# A Minibinder for the Helical Surface of Integrator Complex Subunit 10

The site considered here poses a mixed chemical problem: aromatic and aliphatic side chains lie on neighbouring helices among lysines, an arginine and several acids. A binder must cover the greasy patches while placing charge opposite charge. The target was subunit 10 of the Integrator complex from *Cyphomyrmex costatus*, possibly a single domain of it. The structures and the binding outcomes described below were all computed by prediction models; none was measured in a laboratory.

Target sequence: MDNPLSKEDYLIMRAKKALPGDIYAAKSWLITARSLFPHSAKVQFEAYRIEKLSKNVKEAAKCFSEMFQNFPDDRDIWKEIETVTMCLRLEQCDSEAEFLCQMFQHIPQDLQHRLLIMTADHSEDTMEHCKLLLLLLRKFPQTIATHGPQV

Starting binder, 71 residues: DDEDDEDEDDEEFYGPKGFKEQVKAIKEFIKFRRANGDDMSEKEIFKKVKKRHSKRFKKLLKKVLEELDDD

A model of the two together, with the target as the first chain:
């Protein structure tokens, strides 16, 4: 027996079904989903993915900011957060990296700062941690007062 | 004059074609909900979607809400 589709899964399914050929329909389905199910990490991630696929830098930044604020510990959302910081460290140089760097610049400064702190705090690799701290201090030098001399 | 509508986000989506697709998606979702016994009114769904949209869609969505009141 198949599980019945939930309301949010229906909206996501319709967006994905439209996506190869009709980005306007796909966006319409996900805006409807975001409006009706604002507390769904799944909906927020899919809305972000559509804007990324359509290369809408400012809308992707808005969606990213919302999902980062609401669901930073969601597995798929966290993976995208890590991808963004990897692109900011210039460890990826493809067209996706260029898009994500542009998108990051449209995120509010407070959220940019918090994103870098969070990824640095979650880094388990010592070299990654140092690279993230250097990026954080280069972009937000006031962080020295917050993190002090713990190096 | 609204020269500062420089969101430069998706100008093509926030025109008549994007509006038509948004209305279509809402109406198709209403059909799905009615098949599953949901009681949220069509007017309420359009109002929630209107809150999400930029000011560029508000004029078109207000027009749809007015048509729904005529029924």
């Amino acid at each position: 027996m198949d599980n019945p589709l939930s309301k949010e899964d229906y909206l996501i399914m319709r967006a994905k079904k439209a996506l190869p050929g009709d980005i306007y329909a796909a966006k319409s389905w996900l805006i409807t989903a975001r409006s009706l199910f604002p507390h769904s990490a799944k909906v927020q991630f899919e809305a972000y993915r559509i804007e990324k696929l359509s290369k809408n830098v400012k809308e992707a930044a808005k969606c990213f900011s919302e999902m980062f604020q609401n669901f930073p510990d969601d597995r798929d959302i966290w993976k995208e957060i890590e991808t963004v910081t990897m692109c900011l460290r210039l460890e990826q140089c493809d067209s996706e990296a260029e898009f994500l760097c542009q998108m990051f610049q449209h995120i509010p400064q407070d959220l940019q700062h918090r994103l870098l702190i969070m990824t640095a705090d979650h880094s388990e690799d010592t070299m990654e941690h140092c690279k993230l701290l250097l990026l954080l201090l280069r972009k937000f030098p006031q962080t020295i007062a917050t993190h002090g001399p713990q190096v | 004059d609204d020269e500062d509508d420089e969101d430069e986000d998706d100008e093509e989506f926030y025109g008549p074609k994007g509006f038509k697709e948004q209305v279509k998606a809402i109406k198709e979702f209403i059909k799905f909900r009615r098949a599953n016994g949901d009681d949220m009114s069509e007017k309420e769904i359009f109002k929630k979607v209107k809150k999400r949209h930029s000011k560029r869609f508000k004029k078109l969505l207000k027009k749809v809400l007015e048509e729904l009141d005529d029924d």

The target's surface offered Y10, L11, Y24, W29, I31 and L36 for packing, with K7, R14, K27 and D22 as charged neighbours. The starting binder met it mainly with helices 1 and 2, while helix 3 reached L36. Each step below was compared with the best design so far, and its substitutions were kept only if the prediction improved.

## 1. E21K and Q22R

Both substitutions lay on binder helix 2. E21 packed on the target's Y24 and A25 but sat close to D22, a like charge. Q22 packed on S28, hydrogen-bonded to its backbone and to T32, and made a backbone hydrogen bond to S28. E21K with Q22R vs. the best design so far: predicted weaker. The model placed the variant without confidence, so no new contacts can be read and the contacts do not explain the result. The starting design was retained.

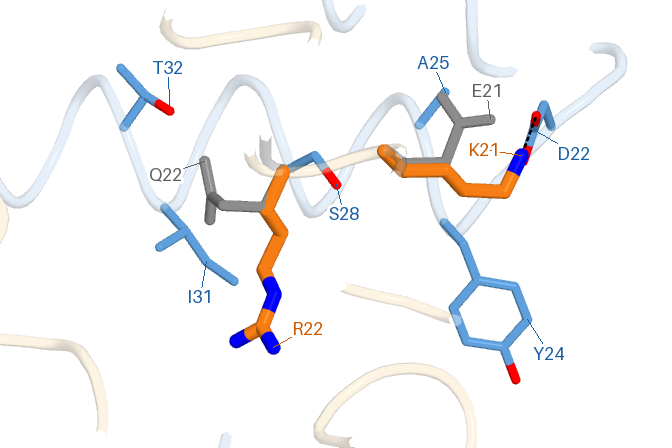
Close-up of E21K and Q22R with target residues D22, Y24, A25, S28, I31 and T32; old side chains are gray, new ones orange and target residues blue. Dashes in these pictures mark polar contacts in a single prediction; the discussion ignores those that don't recur across predictions.

## 2. E21K and F32W

E21K was combined with F32W, also on helix 2, where F32 packed on the target's K7 and Y10. Incorporating E21K and F32W was predicted to boost affinity. K21 kept its packing on Y24 and A25 and formed a salt bridge with D22, while W32 held the same two neighbours as F32. Replacing a like charge with an opposite one probably helped, although the pair was not separated. Both substitutions were carried forward.

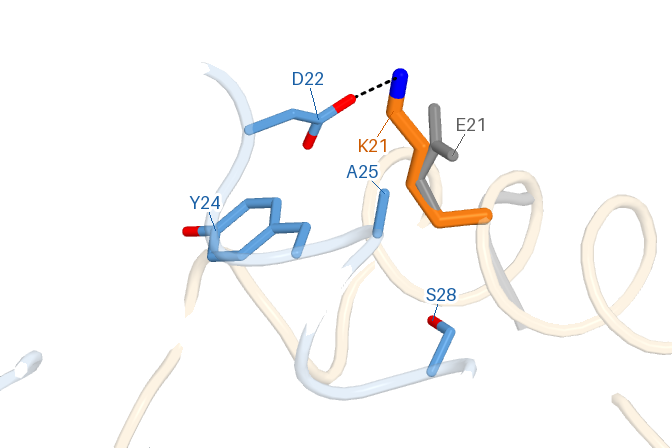
Close-up of E21K with target residues D22, Y24, A25 and S28.

## 3. E12S, F29M and R52K

On helix 1, E12 hydrogen-bonded to the target's Y24 and packed on it. On helix 2, F29 packed on K7, Y10, L11 and L36. In a loop, R52 packed on R34 and S35, hydrogen-bonded to the backbone of R34 despite the like charge, and paired with E66. Engineered into the best design so far, the three substitutions were predicted to loosen binding to the target greatly. The pose shifted, none of the new side chains kept a steady contact, and K17 and K21 lost their packing on Y24. Methionine's lack of an aromatic ring may have contributed, but the three effects cannot be divided. The best design was unchanged.

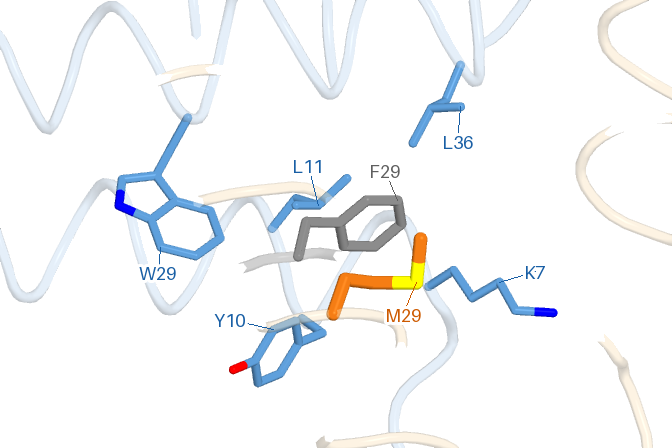
Close-up of F29M with target residues K7, Y10, L11, W29 and L36.

## 4. E28D and F29M

F29M was tried again, now beside E28D. E28, on helix 2, formed a salt bridge with the target's R14 and packed on W29; F29 still covered K7, Y10, L11 and L36. In short, the E28D and F29M variant was predicted to bind the target much worse. No trustworthy pose emerged. Loss of the aromatic ring at position 29 is again a plausible cause, though E28D also shortened an acidic side chain. Neither substitution was kept.

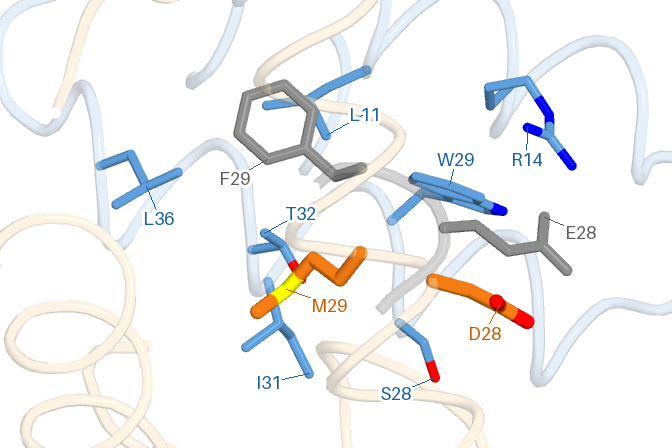
Close-up of F29M and E28D, the variant laid onto the earlier design's pose, with target residues L11, R14, S28, W29, I31, T32 and L36.

## 5. E12M, F13W and K17Y

These substitutions surrounded the target's Y24. E12 hydrogen-bonded to it and packed on it. F13, on helix 1, made a backbone hydrogen bond to Y24 and packed on Y24, K27 and I31. K17, at helix 2, packed on Y24. E12M, F13W and K17Y vs. the best design so far: predicted far weaker. The model had no confidence in where the variant sat. Two charged side chains had been replaced by uncharged ones, which may have mattered, but no single substitution can be blamed. The best design stood.

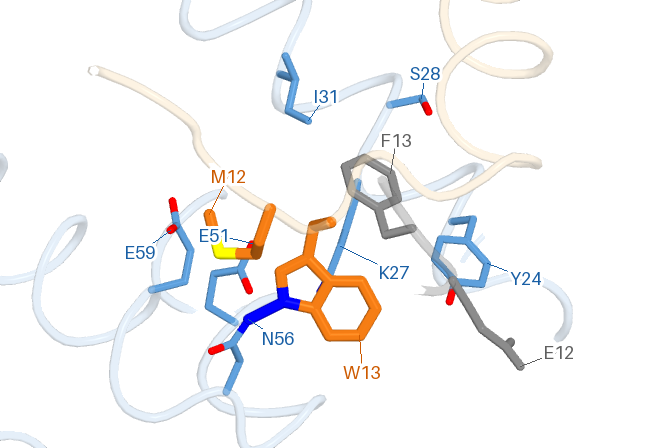
Close-up of F13W and E12M with target residues Y24, K27, S28, I31, E51, N56 and E59.

## 6. F29Y and D38E

F29 packed on the target's K7, Y10, L11 and L36, and the loop residue D38 formed a salt bridge with K7. Incorporating F29Y and D38E was predicted to boost affinity. Y29 packed on Y10, L11, W29 and L36, exchanging K7 for W29, and E38 preserved the salt bridge. E12 also gained a backbone hydrogen bond to Y24, and V49 packed on S35. Tyrosine probably suited the site because it remained aromatic, but the credit is shared with D38E. Both joined the best design so far.

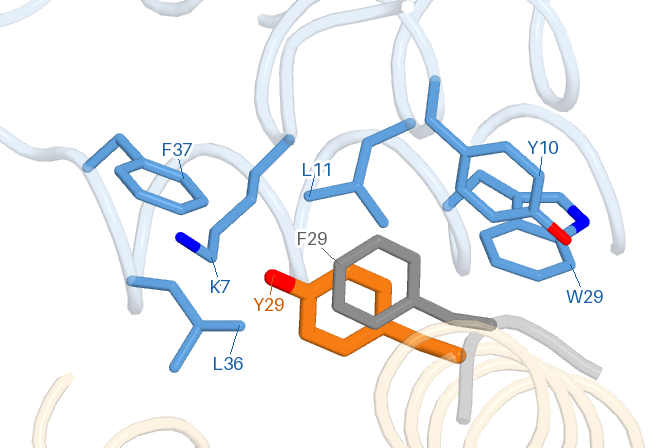
Close-up of F29Y with target residues K7, Y10, L11, W29, L36 and F37.

## 7. M40F, K48L and R56L

Of the three residues replaced, only K48, on helix 3, met the target, packing on L36. M40 and R56 had no steady contact. Engineered into the best design so far, the three substitutions were predicted to loosen binding to the target. L48 still packed on L36, and F40 and L56 remained without partners. Elsewhere, Q22 lost its hydrogen bond to the backbone of S28, Y29 its packing on W29, and I45 its packing on L36. The local contacts do not show which substitution caused these losses. None was carried forward.

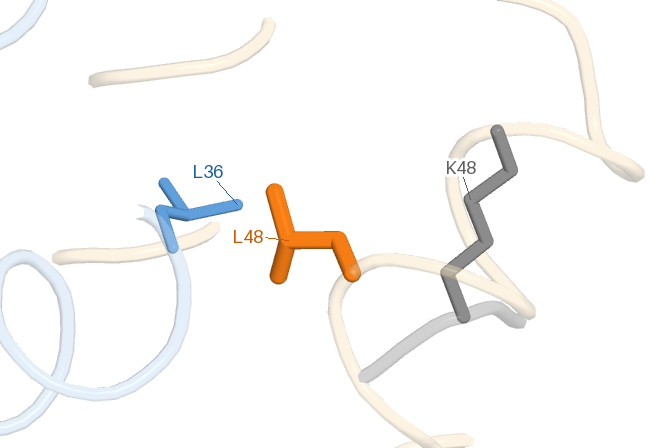
Close-up of K48L, the old binder laid onto the new pose, with target residue L36.

## 8. D10P and G18V

D10, on helix 1, formed a salt bridge with the target's K27, while G18, on helix 2, only brushed Y24 and S28. In short, the D10P and G18V variant was predicted to bind the target worse. P10 touched nothing steadily, and V18 made a backbone hydrogen bond to S28. The pose shifted: Y14 reached I31, and H53 and F57 reached S35, but F13 lost Y24 and K27, and E12 its backbone hydrogen bond to Y24. Proline carries no charge to pair with K27, a likely part of the cost. The best design was unchanged.

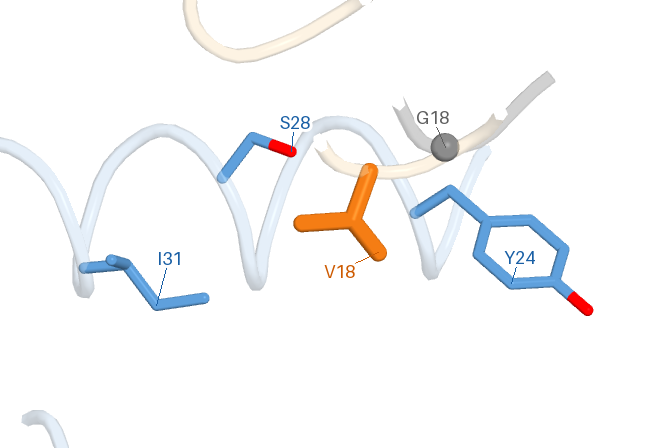
Close-up of G18V with target residues Y24, S28 and I31.

## 9. Q22R and R33L

Q22 packed on the target's S28 and I31, hydrogen-bonded to T32 and the backbone of S28, and made its own backbone hydrogen bond to S28. R33, also on helix 2, packed on K7 despite the like charge. Q22R with R33L vs. the best design so far: predicted far weaker. R22 kept only its packing on S28, while L33 still packed on K7. I26 gained T32 and H53 a hydrogen bond to S35, but E12, K17 and K21 lost contacts around Y24 and A25. The longer, charged arginine probably replaced glutamine's polar contacts poorly. Neither substitution was kept.

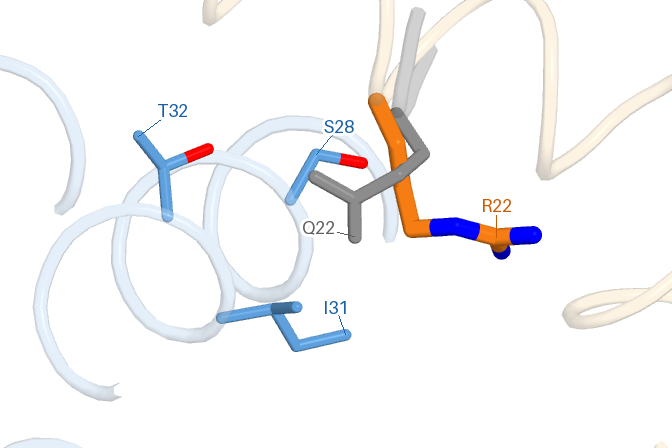
Close-up of Q22R with target residues S28, I31 and T32.

## 10. F13L and E28D

F13 packed on the target's Y24, K27 and I31 and made a backbone hydrogen bond to Y24; E28 paired with R14 and packed on W29. Incorporating F13L and E28D was predicted to reduce affinity. L13 packed on the same three residues without the backbone hydrogen bond, and D28 preserved both of its predecessor's contacts. E12 and Q22 lost backbone hydrogen bonds, and K17 its packing on Y24. Leucine's lack of an aromatic ring may explain part of the loss. The best design stood.

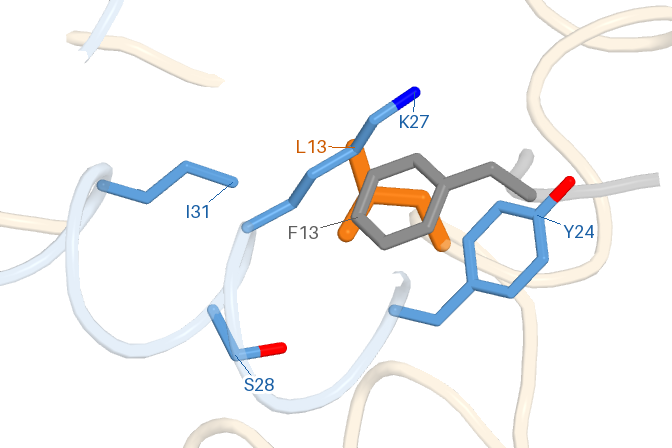
Close-up of F13L with target residues Y24, K27, S28 and I31.

## 11. F13M, K21L and Q22H

F13 and Q22 held the contacts just described, and K21 packed on the target's D22, Y24 and A25 while forming a salt bridge with D22. Engineered into the best design so far, the three substitutions were predicted to loosen binding to the target. M13 made only glancing contact with I31 and E59. L21 packed on Y24 alone, and H22 kept I31 and T32 but lost S28. The pose shifted, with scattered gains and losses elsewhere. Leucine cannot form a salt bridge with D22, which probably contributed. All three were dropped.

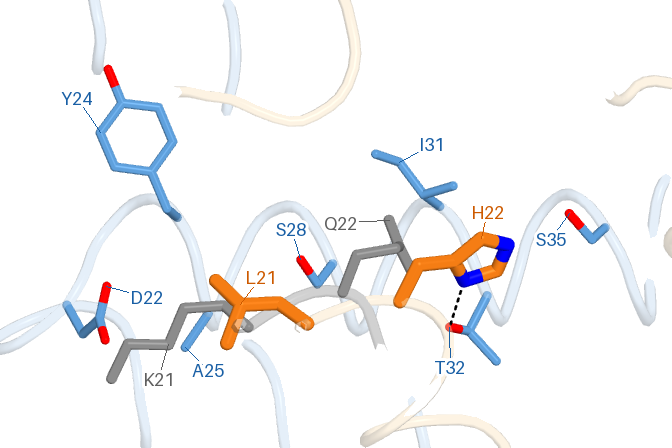
Close-up of Q22H and K21L with target residues D22, Y24, A25, S28, I31, T32 and S35.

## 12. Y29D, W32V and R52Q

Y29 packed on the target's Y10, L11, W29 and L36, and W32 on K7 and Y10. R52 packed on R34 and S35 and paired with E66. In short, the Y29D, W32V and R52Q variant was predicted to bind the target much worse. The model offered no reliable pose. Two aromatic side chains had been removed from a largely hydrophobic patch, a likely cause, though R52Q may also have contributed. The best design was unchanged.

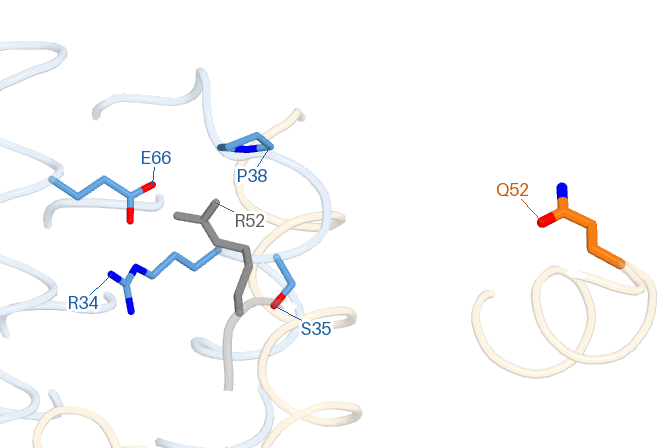
Close-up of R52Q, the variant laid onto the earlier design's pose, with target residues R34, S35, P38 and E66.

## 13. E42L, K48L and D71Q

K48L returned with new companions. K48 packed on the target's L36, whereas E42, on helix 3, and D71, near the chain's end, had no steady contact. E42L, K48L and D71Q vs. the best design so far: predicted stronger. L48 still packed on L36, and L42 and Q71 stayed clear of the target. Y14 now packed on I31 and K47 on L36, while E12, K17 and Q22 each lost a contact. Leucine is a natural match for L36, but the contacts explain the gain only in part. All three substitutions were carried forward.

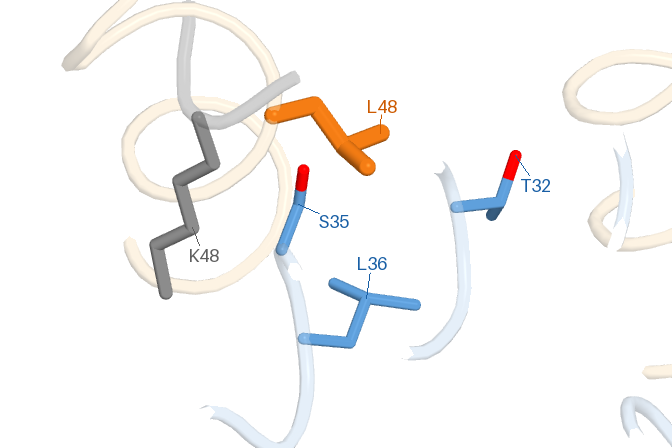
Close-up of K48L with target residues T32, S35 and L36.

## 14. D10P and G18V

This pair was tested again on the new background. D10 now hydrogen-bonded to the target's Y24, paired with K27 and packed on N56; G18 had no steady contact. Incorporating D10P and G18V was predicted to reduce affinity greatly. P10 lost every contact, while V18 packed on Y24 and made a backbone hydrogen bond to S28. The pose shifted. K17, K21 and F57 gained contacts, but F13 lost I31 and K47 lost L36. The missing negative charge opposite K27 is again a likely reason. Neither was kept.

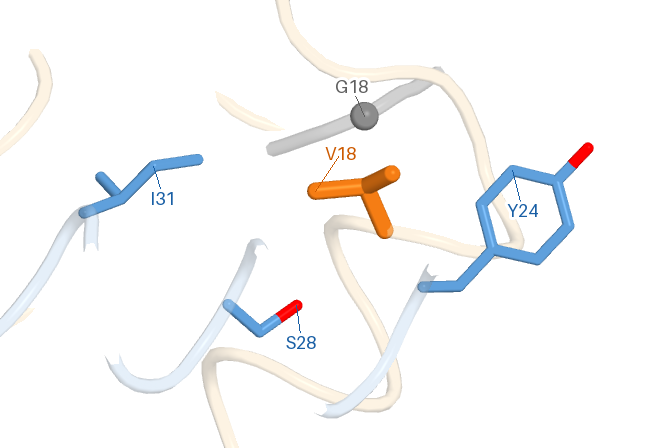
Close-up of G18V with target residues Y24, S28 and I31.

## 15. Q22R, R33L and K47R

Q22 now packed only on the target's I31, and R33 on K7. K47, on helix 3, packed on L36 and hydrogen-bonded to its backbone. Engineered into the best design so far, the three substitutions were predicted to loosen binding to the target. R22 packed on S28 and made a backbone hydrogen bond to it, L33 kept K7, and R47 merely grazed S35 and L36. The bulkier arginine at position 47 may have fitted less well than lysine. The best design stood.

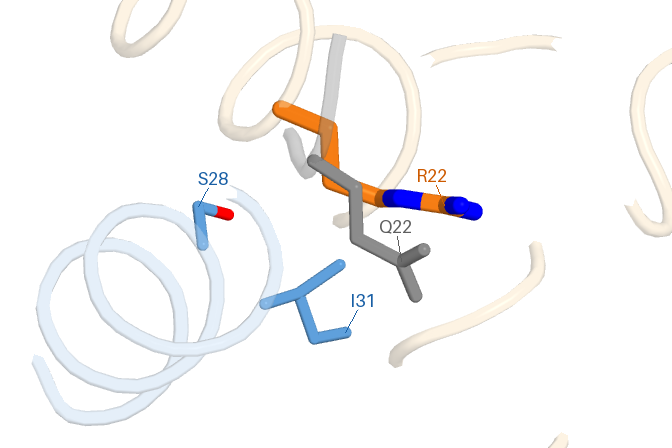
Close-up of Q22R with target residues S28 and I31.

## 16. D10P and K31L

D10 held the target's Y24, K27 and N56, while K31, on helix 2, had no steady contact. In short, the D10P and K31L variant was predicted to bind the target much worse. P10 packed on E59 instead, and L31 still touched nothing. K17 gained Y24, but Y14 lost I31 and K47 lost L36. The loss of D10's charge probably mattered here too. Neither substitution was carried forward.

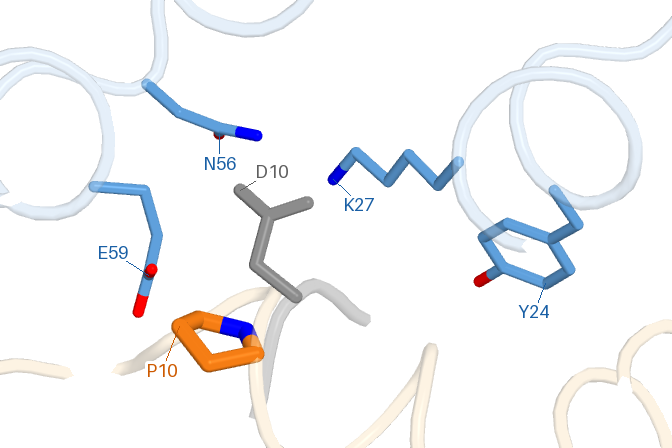
Close-up of D10P with target residues Y24, K27, N56 and E59.

## 17. Y14A and Q22R

Y14, on helix 1, packed on the target's I31 and E59 and hydrogen-bonded to E51; Q22 packed on I31. Y14A with Q22R vs. the best design so far: predicted weaker. A14 packed on Y24 instead. R22 kept I31 and made a backbone hydrogen bond to S28, and K17 gained Y24, but F13 lost I31. Alanine is too small and nonpolar to replace tyrosine's contacts, a probable factor. Both were set aside.

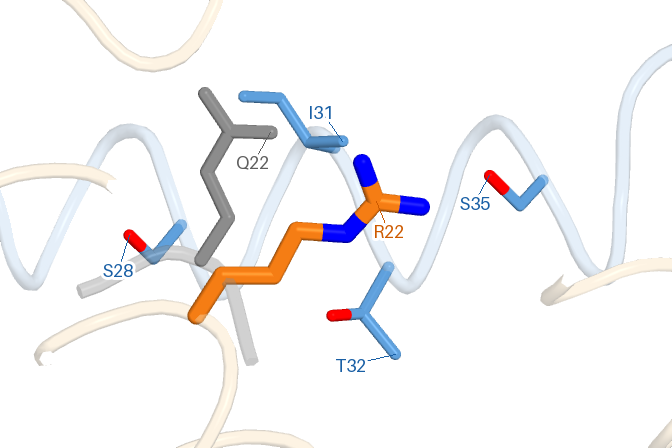
Close-up of Q22R with target residues S28, I31, T32 and S35.

## What this target wants from a binder

The best design overall was the one reached in step 13, carrying E21K, F29Y, F32W, D38E, E42L, K48L and D71Q. It was predicted to bind far more strongly than the starting binder.

Final binder sequence: DDEDDEDEDDEEFYGPKGFKKQVKAIKEYIKWRRANGEDMSLKEIFKLVKKRHSKRFKKLLKKVLEELDDQ

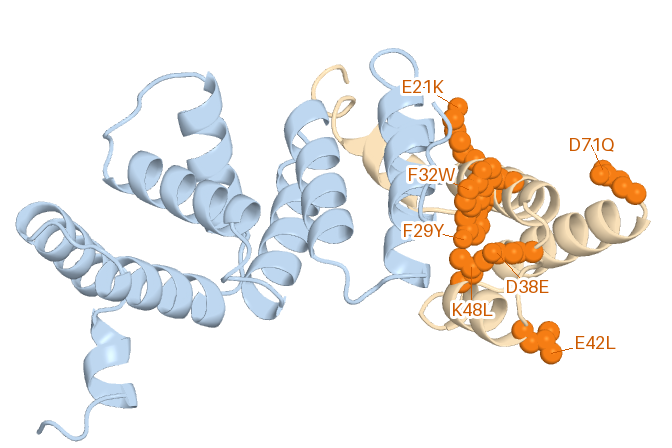
The whole final complex, with the target in pale blue, the binder in pale orange and the side chains that differ from the start as orange spheres.

The predictions favor an aromatic core on binder helix 2. Position 29, facing the target's Y10, L11, W29 and L36, accepted phenylalanine or tyrosine, whereas every set containing methionine or aspartate there fell sharply. Tryptophan at position 32 suited K7 and Y10. On helix 1, F13 appears best left alone, since sets with tryptophan, leucine or methionine all did worse, and Y14 adds packing on I31 and a hydrogen bond to E51.

Charge should complement the target: an acid at position 10 for K27, lysine at 21 for D22, and acids at 28 and 38 for R14 and K7. D10P fell in all three of its trials, though never alone. E28D kept its contacts in one losing set, so its own effect is unresolved.

At position 22, glutamine is the cautious choice: arginine appeared in four losing sets and histidine in one, always with companions. On helix 3, lysine at 47 and leucine at 48 both serve L36, but K48L belonged to one losing set and one winning set, so its benefit depends on context or on its partners. The predictions therefore advise against removing the aromatic side chains, neutralizing paired charges, or expecting a retained contact to guarantee better binding.